A phenylalanine stood at the end of a short helical stretch of the target, its ring offering a nonpolar surface near a proline-rich loop. The target was an ADP ribosyltransferase domain-containing protein from Chryseobacterium, possibly just one domain of it, and the binder was a 64-residue minibinder.

Target sequence: MEEEAAVRLYTSGYYSGLNRAIRGEITMTEEYKVYKELLNNALKKLPKTSSSTFYRLEKMSPEMVSKEYAIGKTIEKKGFTSSTYDYMSAEEMMFDDAGFNILIKITGKNGKNIEATSKIPAEKEILFKSNTKFIVEEMKPMPSPISPSENIMFIKLIEK

Starting binder: MSKKEIFSALRKLIKKYNIDPDDVEDIDDTSDPEFKKEAKEVLKGLSKEQAKGMLQLAMIMLPD

Structure prediction before any mutation:
């Protein structure tokens, strides 16, 4: 019950404050510490997904992209990493979201399906626990399918 | 055709002709004449840049 509520709260918009606190961008309050622990414990109890490929959209300045990602680099996502197993859901988000500039394809082992308790089950969300490590396998610019005069960055990550 | 329908059609063609995502970044550069013919028909209403983006997206989004 508390664990279902933790997932539902995360998907209701609480994720931004939580993840910012985890990254040190805002104060890591006692409430956020407890919530991080509760959410990680909730994810641990969920079964592994049958999918191994997941999709994620990000928006970062070009300066931040080059600081965060480089081919062969091991990166740590300190916060929780949201994704979807369904390429059609990812496609809809790309066409509905004018702000993304990074398309990420994740090969993952330990992401957990949170659809059943999510406030937005249509996203078919897979959530990775805090402090998940990834290796950057591929990184290349590609033309944006939405803004054809612009590029987005395609990045392929493998969960370590 | 809507963008979703174009994407779906391209995915089907990529699978039908067993196209290697690493070998095709531009429809004019594909060596498979039947794939090229069918893909150009699907993409004919798009600008050159839109067609390139849609083709690359269709290839990238397929599961490994």
């Amino acid at each position: 019950m508390e664990e279902e509520a933790a997932v539902r709260l995360y998907t209701s918009g609480y994720y931004s404050g939580l993840n910012r606190a985890i990254r040190g961008e805002i104060t890591m309050t006692e409430e956020y510490k407890v919530y991080k622990e509760l959410l990680n414990n909730a994810l641990k109890k969920l079964p592994k997904t049958s999918s191994s490929t997941f999709y994620r959209l990000e928006k970062m300045s070009p300066e931040m992209v080059s600081k965060e990602y480089a081919i062969g680099k091991t990166i740590e996502k300190k916060g929780f990493t949201s994704s979807t197993y369904d390429y059609m859901s990812a496609e809809e988000m790309m066409f509905d979201d004018a702000g993304f500039n990074i398309l990420i394809k994740i090969t993952g082992k330990n992401g957990k399906n949170i659809e059943a308790t999510s406030k937005i089950p249509a996203e078919k969300e897979i959530l990775f626990k805090s402090n998940t490590k990834f290796i950057v396998e591929e990184m290349k610019p590609m033309p944006s399918p939405i803004s054809p005069s612009e590029n987005i960055m395609f990045i392929k990550l493998i969960e370590k | 055709m809507s963008k979703k329908e174009i994407f779906s059609a391209l995915r089907k063609l990529i699978k039908k002709y067993n196209i290697d995502p690493d070998d095709v970044e531009d429809i004019d550069d594909t060596s498979d004449p039947e794939f090229k013919k069918e893909a150009k028909e699907v993409l004919k209403g798009l600008s050159k840049e839109q067609a390139k983006g849609m083709l690359q997206l269709a290839m990238i989004m397929l599961p490994d």

All structures and binding effects described here were computed, and none was measured. The starting binder had no reliably modelled position on the target. Each mutant was made from the working design, meaning the best binder so far, and replaced it only if predicted to bind better.

## Phe7Asn/Gly53Trp

The Phe7Asn/Gly53Trp mutant was predicted to bind worse than the starting design. It exchanged an aromatic ring for a small amide in the binder's first helix and put a bulky ring in place of glycine in the third. Neither design docked convincingly, so contacts could not explain the loss.

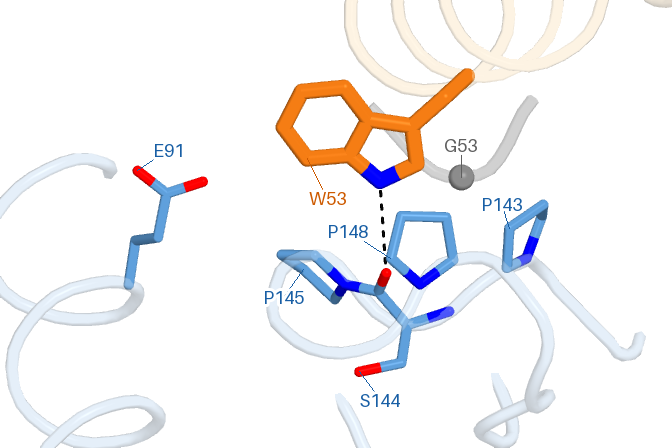
Gly53Trp near target Glu91, Pro143, Pro145 and Pro148, with the old side chain gray, the new one orange and target residues blue. Only one of the repeated predictions is pictured each time, with dashes for its possible hydrogen bonds; the text counts only contacts that most of the models share.

## Leu57Met/Met61Gln

With Leu57Met/Met61Gln, predicted affinity fell. Both mutations lay in the third helix, one replacing a branched side chain with a flexible one and the other adding polarity. The binder's placement remained uncertain, and the two effects could not be separated.

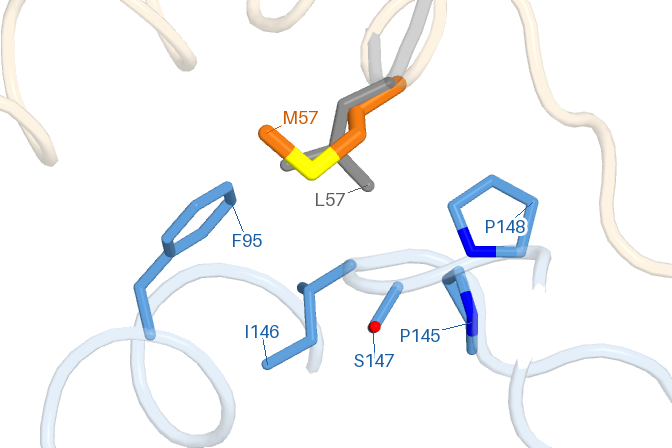
Leu57Met near target Phe95, Pro145 and Ile146, with the old binder laid onto the new pose.

## Glu49Gly/Leu57Pro

Glu49Gly/Leu57Pro weakened the modelled interaction. Glycine and proline both tend to destabilize helices, so the third helix may have suffered, although there was no dependable complex in which to check.

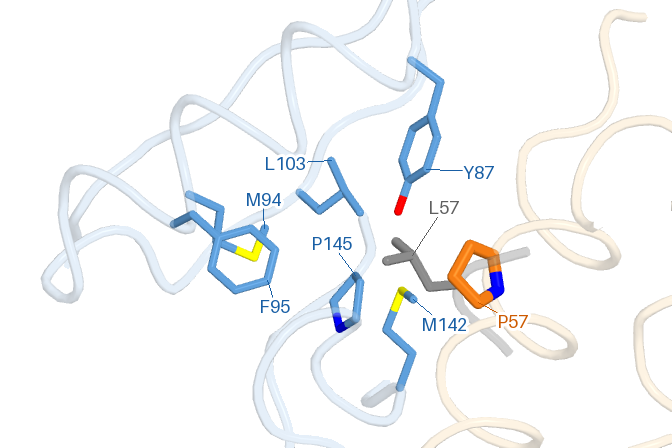
Leu57Pro near target Met94, Phe95, Leu103 and Met142.

## Glu49Gln/Leu57Phe

The Glu49Gln/Leu57Phe mutant was predicted to bind better and became the working design. A well-defined complex now appeared, with the binder's Phe57 against target Glu91, Met94, Leu103, Met142 and Pro145, a mostly nonpolar patch suited to a hydrophobic ring. The binder's Gln49 rested on target Pro148, where an uncharged amide may have been easier to accommodate than a carboxylate. Either mutation, or both, could have produced the gain.

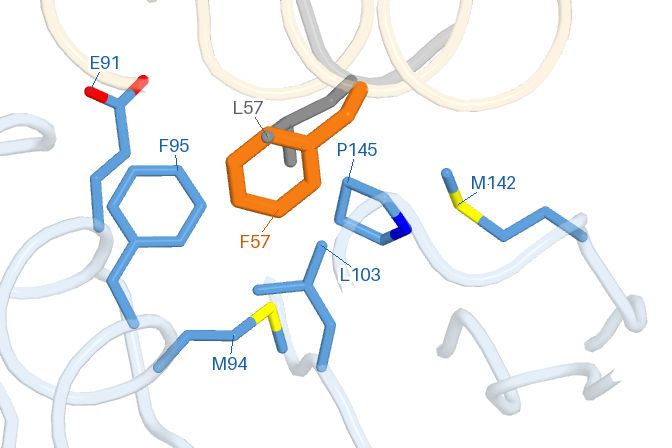
Leu57Phe among target Glu91, Met94, Phe95, Leu103, Met142 and Pro145.

## Lys4Met/Met61Thr

Predicted affinity dropped with Lys4Met/Met61Thr, and the docking became uncertain. The binder's Lys4 had leaned on target Phe95. Its Met61 had nestled among target Tyr55, Tyr87, Glu91 and Leu103, with a hydrogen bond from its backbone to Tyr55. Threonine was perhaps too short to fill that space, though the mutation at position 4 may also have mattered.

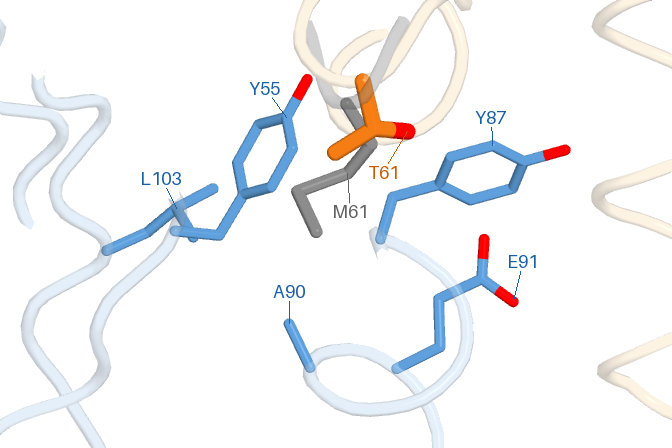
Met61Thr near target Tyr55, Tyr87, Glu91 and Leu103.

## Leu62Phe

Leu62Phe left predicted affinity about the same and was not kept. In the binder's tail, Leu62 had hydrogen-bonded through its backbone to target Lys105, whereas phenylalanine only grazed Lys105 and Tyr55. The binder also lost the Met61 hydrogen bond and a salt bridge from Asp64 to target Lys156. New contacts, including a salt bridge from binder Glu25 to target Lys140, may have compensated.

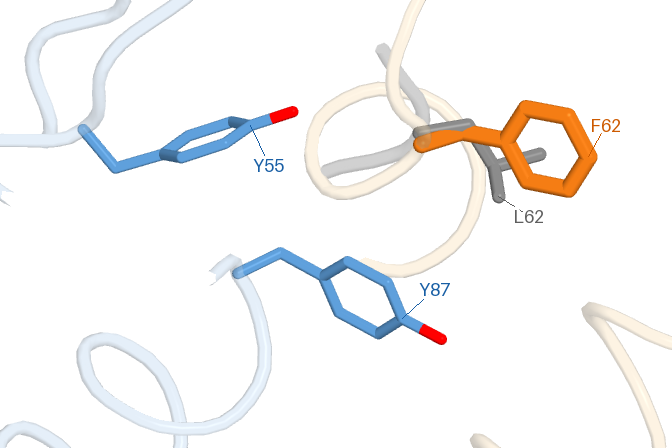
Leu62Phe beside target Tyr55 and Tyr87.

## Phe57His

The modelled interaction got weaker with Phe57His, and the binder no longer had a clear position. Histidine retained a ring but was smaller and more polar. Its nitrogens probably found few hydrogen-bond partners around target Met94, Leu103 and Met142, which suggested that aromatic character alone was insufficient.

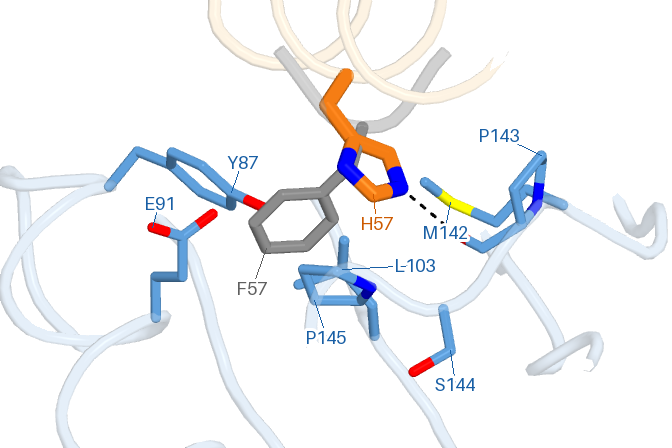
Phe57His near target Glu91, Leu103, Met142 and Pro145.

## Lys3Arg/Phe57Asn

Lys3Arg/Phe57Asn was predicted to bind worse, with no trustworthy docking. The binder's Lys3 had donated a hydrogen bond to the backbone of target Ile146. Arginine preserved its charge, while asparagine brought a small polar group to the nonpolar patch, making position 57 the likelier cause.

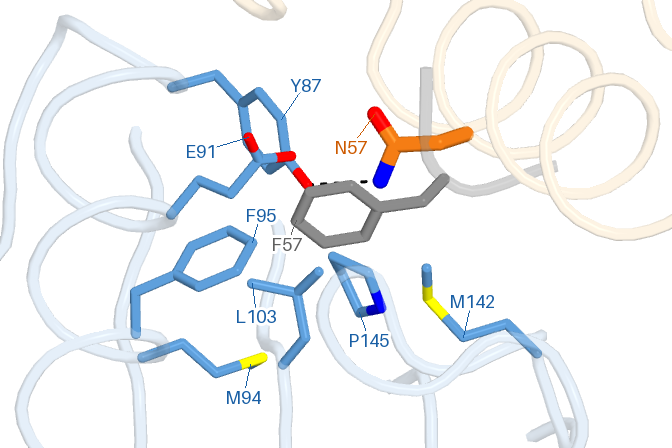
Phe57Asn near target Met94, Leu103, Met142 and Pro145.

## Phe57Val/Pro63Ser

For Phe57Val/Pro63Ser, predicted affinity fell sharply, and the defined complex was lost. Valine was hydrophobic but short, and its branching next to the backbone is unfavorable in helices. Serine also removed the tail's proline ring, which had lain against target Tyr87. Both could have contributed.

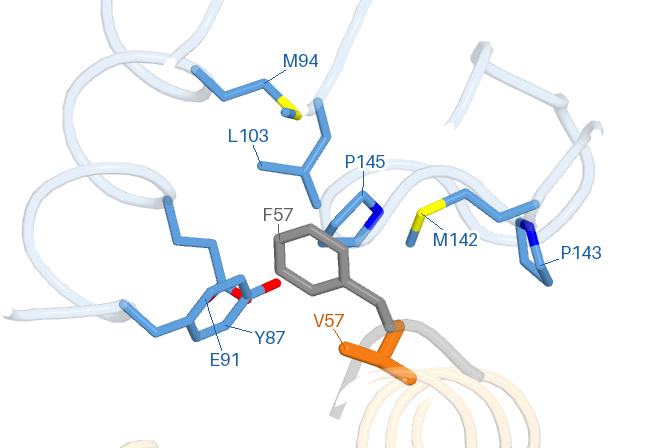
Phe57Val near target Glu91, Met94, Leu103 and Met142.

## Lys3Arg

On its own, Lys3Arg made little difference to predicted binding and was set aside. Arginine lay against target Phe95 instead of bonding to the Ile146 backbone, while binder Lys4 lost contact with Phe95 and binder Phe7 with target Pro145. This neutral result pointed to Phe57Asn as the source of the earlier double mutant's loss.

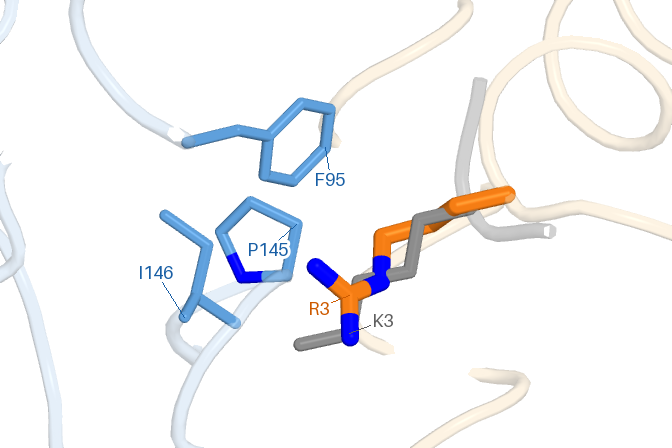
Lys3Arg beside target Phe95, Pro145 and Ile146.

## Met54Ala/Met61Phe

The Met54Ala/Met61Phe mutant was predicted to bind far worse and could not be placed reliably. Met54, in the binder's third helix, had only brushed target Pro145, whereas Met61 had been well surrounded. A rigid ring may have fitted poorly at position 61, but shortening position 54 could also have cost packing.

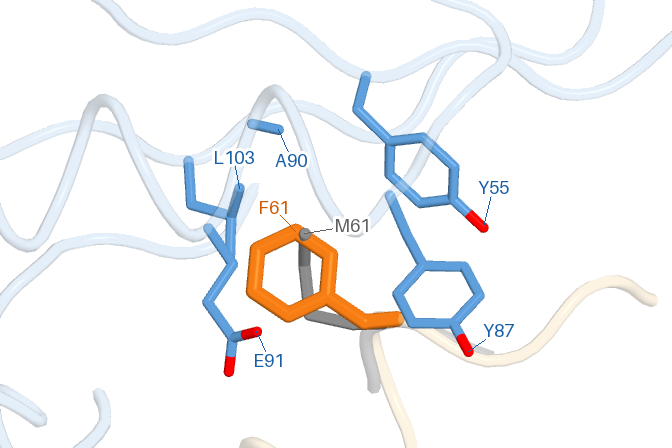
Met61Phe near target Tyr55, Tyr87, Ala90 and Leu103.

## Ile60Val/Asp64Glu

Predicted affinity held roughly steady with Ile60Val/Asp64Glu, so the working design stayed. Like isoleucine, valine touched target Met142 and Phe154 and hydrogen-bonded through its backbone to target Lys105. At the binder's end, glutamate preserved the salt bridges to target Lys105 and Lys156 and added packing against Lys105. Conserving branching and charge apparently sufficed.

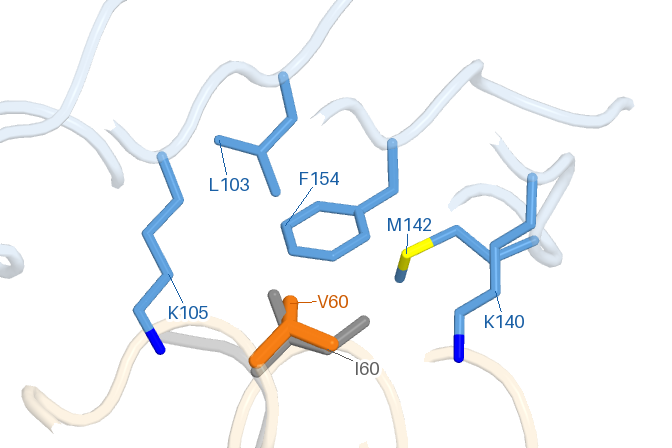
Ile60Val near target Leu103, Lys105, Met142 and Phe154.

## Phe7Ile/Met61Tyr

Phe7Ile/Met61Tyr lowered predicted affinity and left the binder's placement in doubt. The binder's Phe7 had touched target Phe95 and Pro145, and isoleucine offered a smaller nonpolar surface. Tyrosine brought a bulky ring and a hydroxyl to the space methionine had filled. This mutant alone could not distinguish their effects.

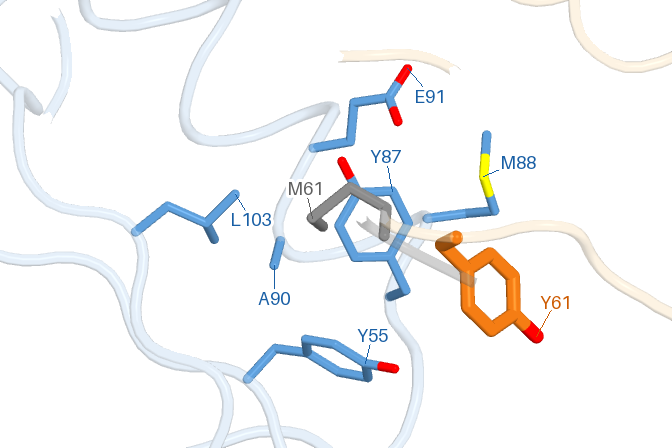
Met61Tyr near target Tyr55, Tyr87, Glu91 and Leu103.

## Met54Trp/Phe57Ser

With Met54Trp/Phe57Ser, the modelled interaction got much weaker, and no convincing complex remained. Serine could cover little of the patch that the binder's Phe57 had occupied. Tryptophan, a helical turn away, evidently did not compensate and may have crowded the loop around target Pro145.

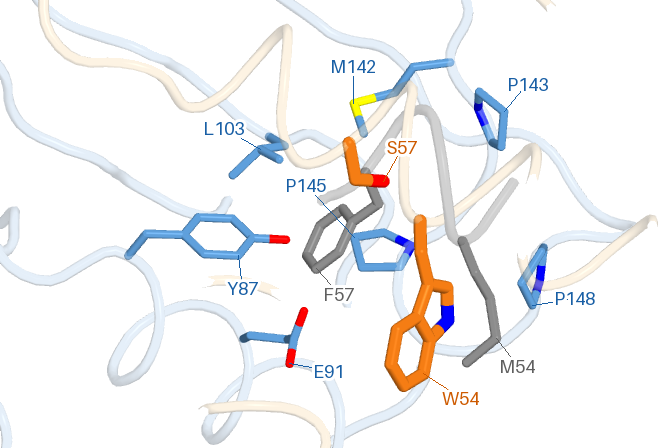
Phe57Ser and Met54Trp near target Glu91, Leu103, Met142 and Pro145.

## Phe7Ile

Phe7Ile alone raised predicted affinity and was carried into the working design. Isoleucine kept the contact with target Phe95 but gave up target Pro145, while binder Gln49 gained a contact with target Pro143. The smaller side chain may have let the helices settle more comfortably. The result also implicated Met61Tyr in the earlier paired loss.

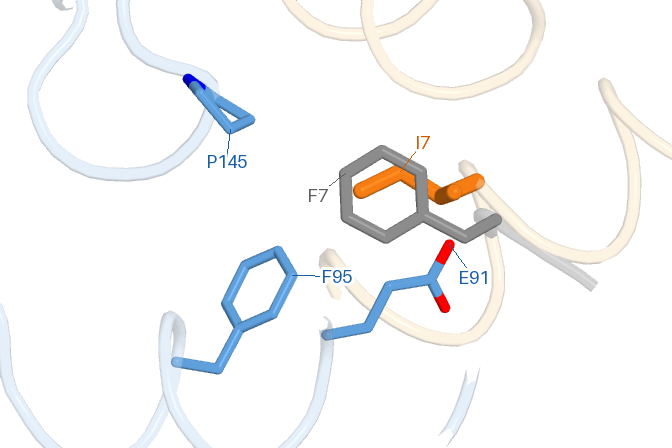
Phe7Ile beside target Glu91, Phe95 and Pro145.

## Met61Phe

As a single mutation, Met61Phe was predicted to bind worse. The ring still met target Tyr55, Tyr87 and Leu103 and reached Ala90, but the Glu91 contact and the backbone hydrogen bond to Tyr55 disappeared. Binder Gln49 also lost target Pro143, and binder Asp64 its salt bridge to target Lys156. Flexible methionine seemed to fill this space without displacing neighboring contacts.

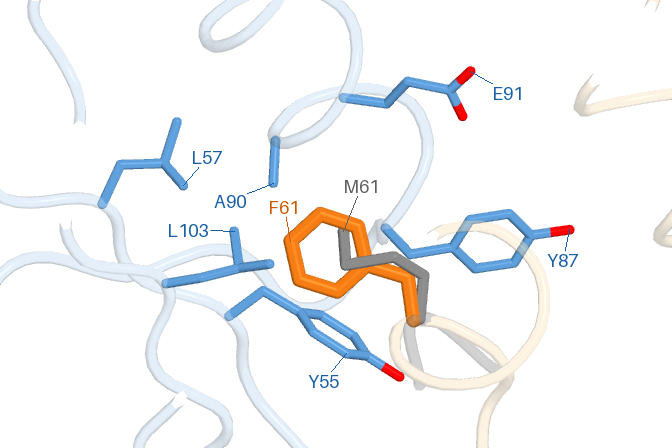
Met61Phe among target Tyr55, Leu57, Tyr87, Ala90, Glu91 and Leu103.

## Glu25Arg/Met61Gly

Glu25Arg/Met61Gly caused a large fall in predicted affinity and left no reliable docking. Glu25, in a binder loop, had made no lasting target contact in the working design. Glycine removed the whole side chain at position 61 and probably loosened the helix, making it the stronger suspect, although the charge reversal was never tested alone.

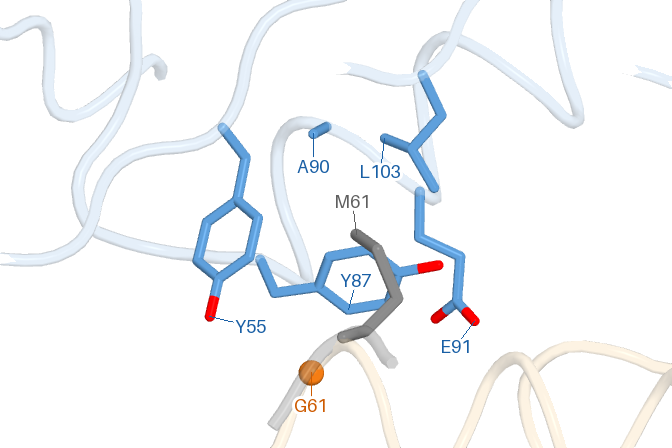
Met61Gly near target Tyr55, Tyr87, Glu91 and Leu103.

## Ile60Met

The modelled interaction weakened with Ile60Met. The binder's Ile60 had rested on target Leu103, Met142 and Phe154, and methionine retained only Phe154, along with the backbone hydrogen bond to target Lys105. Given the earlier tolerance of valine, this strand surface appeared to prefer compact, branched side chains.

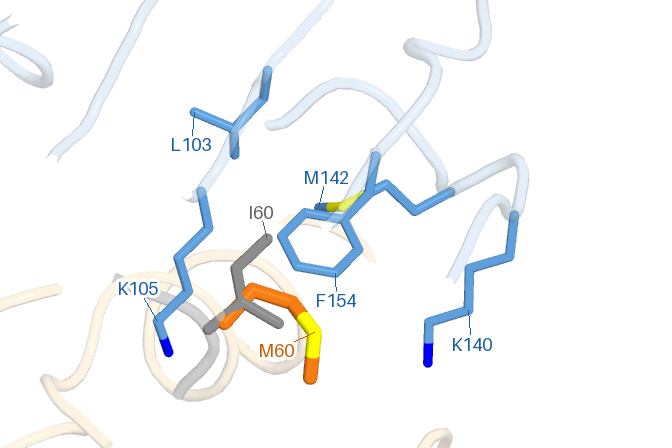
Ile60Met near target Leu103, Lys105, Met142 and Phe154.

## Ser8Arg/Phe57Leu

The Ser8Arg/Phe57Leu mutant was predicted to bind far better and became the working design. Leucine kept the contacts with target Glu91, Met94 and Pro145, exchanging Leu103 and Met142 for Phe95. Binder Ser47 and Gln49 gained contacts with target Pro148, and binder Lys3 now packed against target Ile146 rather than hydrogen-bonding to it. Neither serine nor arginine at binder position 8 made a steady target contact. Leucine may have improved the fit, but an indirect effect of arginine could not be excluded.

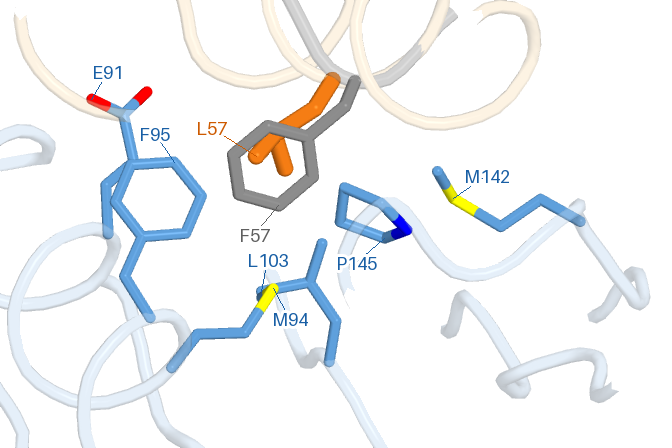
Phe57Leu among target Glu91, Met94, Phe95, Leu103, Met142 and Pro145.

## What the predictions favored

That mutant was the best overall, with a confidently modelled interface and far higher predicted affinity than the start. It carried Phe7Ile/Ser8Arg/Glu49Gln. Position 57 had returned to its original leucine, so the net gain belonged to some combination of those three mutations.

Final binder: MSKKEIIRALRKLIKKYNIDPDDVEDIDDTSDPEFKKEAKEVLKGLSKQQAKGMLQLAMIMLPD

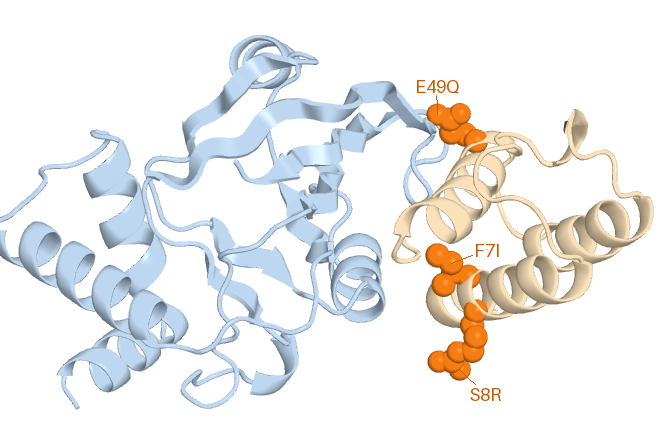
The final complex, with the target pale blue, the binder pale orange and side chains that differ from the start as orange spheres.

The predictions favored a hydrophobic face on the binder's third helix. Position 57 suited leucine or phenylalanine against target Met94 and Pro145. Position 60 suited branched isoleucine or valine against target Met142 and Phe154, and position 61 suited methionine among target Tyr55, Tyr87 and Leu103. In the first helix, isoleucine was preferred to phenylalanine at position 7, beside target Phe95, which binder Met54 also touched.

Polar contacts bordered this core in the final model. Binder Gln49 hydrogen-bonded to target Asn151 and the Glu150 backbone, and binder Gln50 to the target's Ile146 backbone. Binder Arg11 paired with target Glu91, although neither position 11 nor position 50 was varied. An acidic residue at position 64 engaged target Lys105 and Lys156, with the backbones of binder residues 60 and 62 also bonding to Lys105.

The predictions argued against polar residues at position 57, methionine at 60 and aromatic rings at 61. Short side chains at 57 or 61, and glycine or proline substitutions in the third helix, also looked best avoided, though that evidence came only from paired mutations.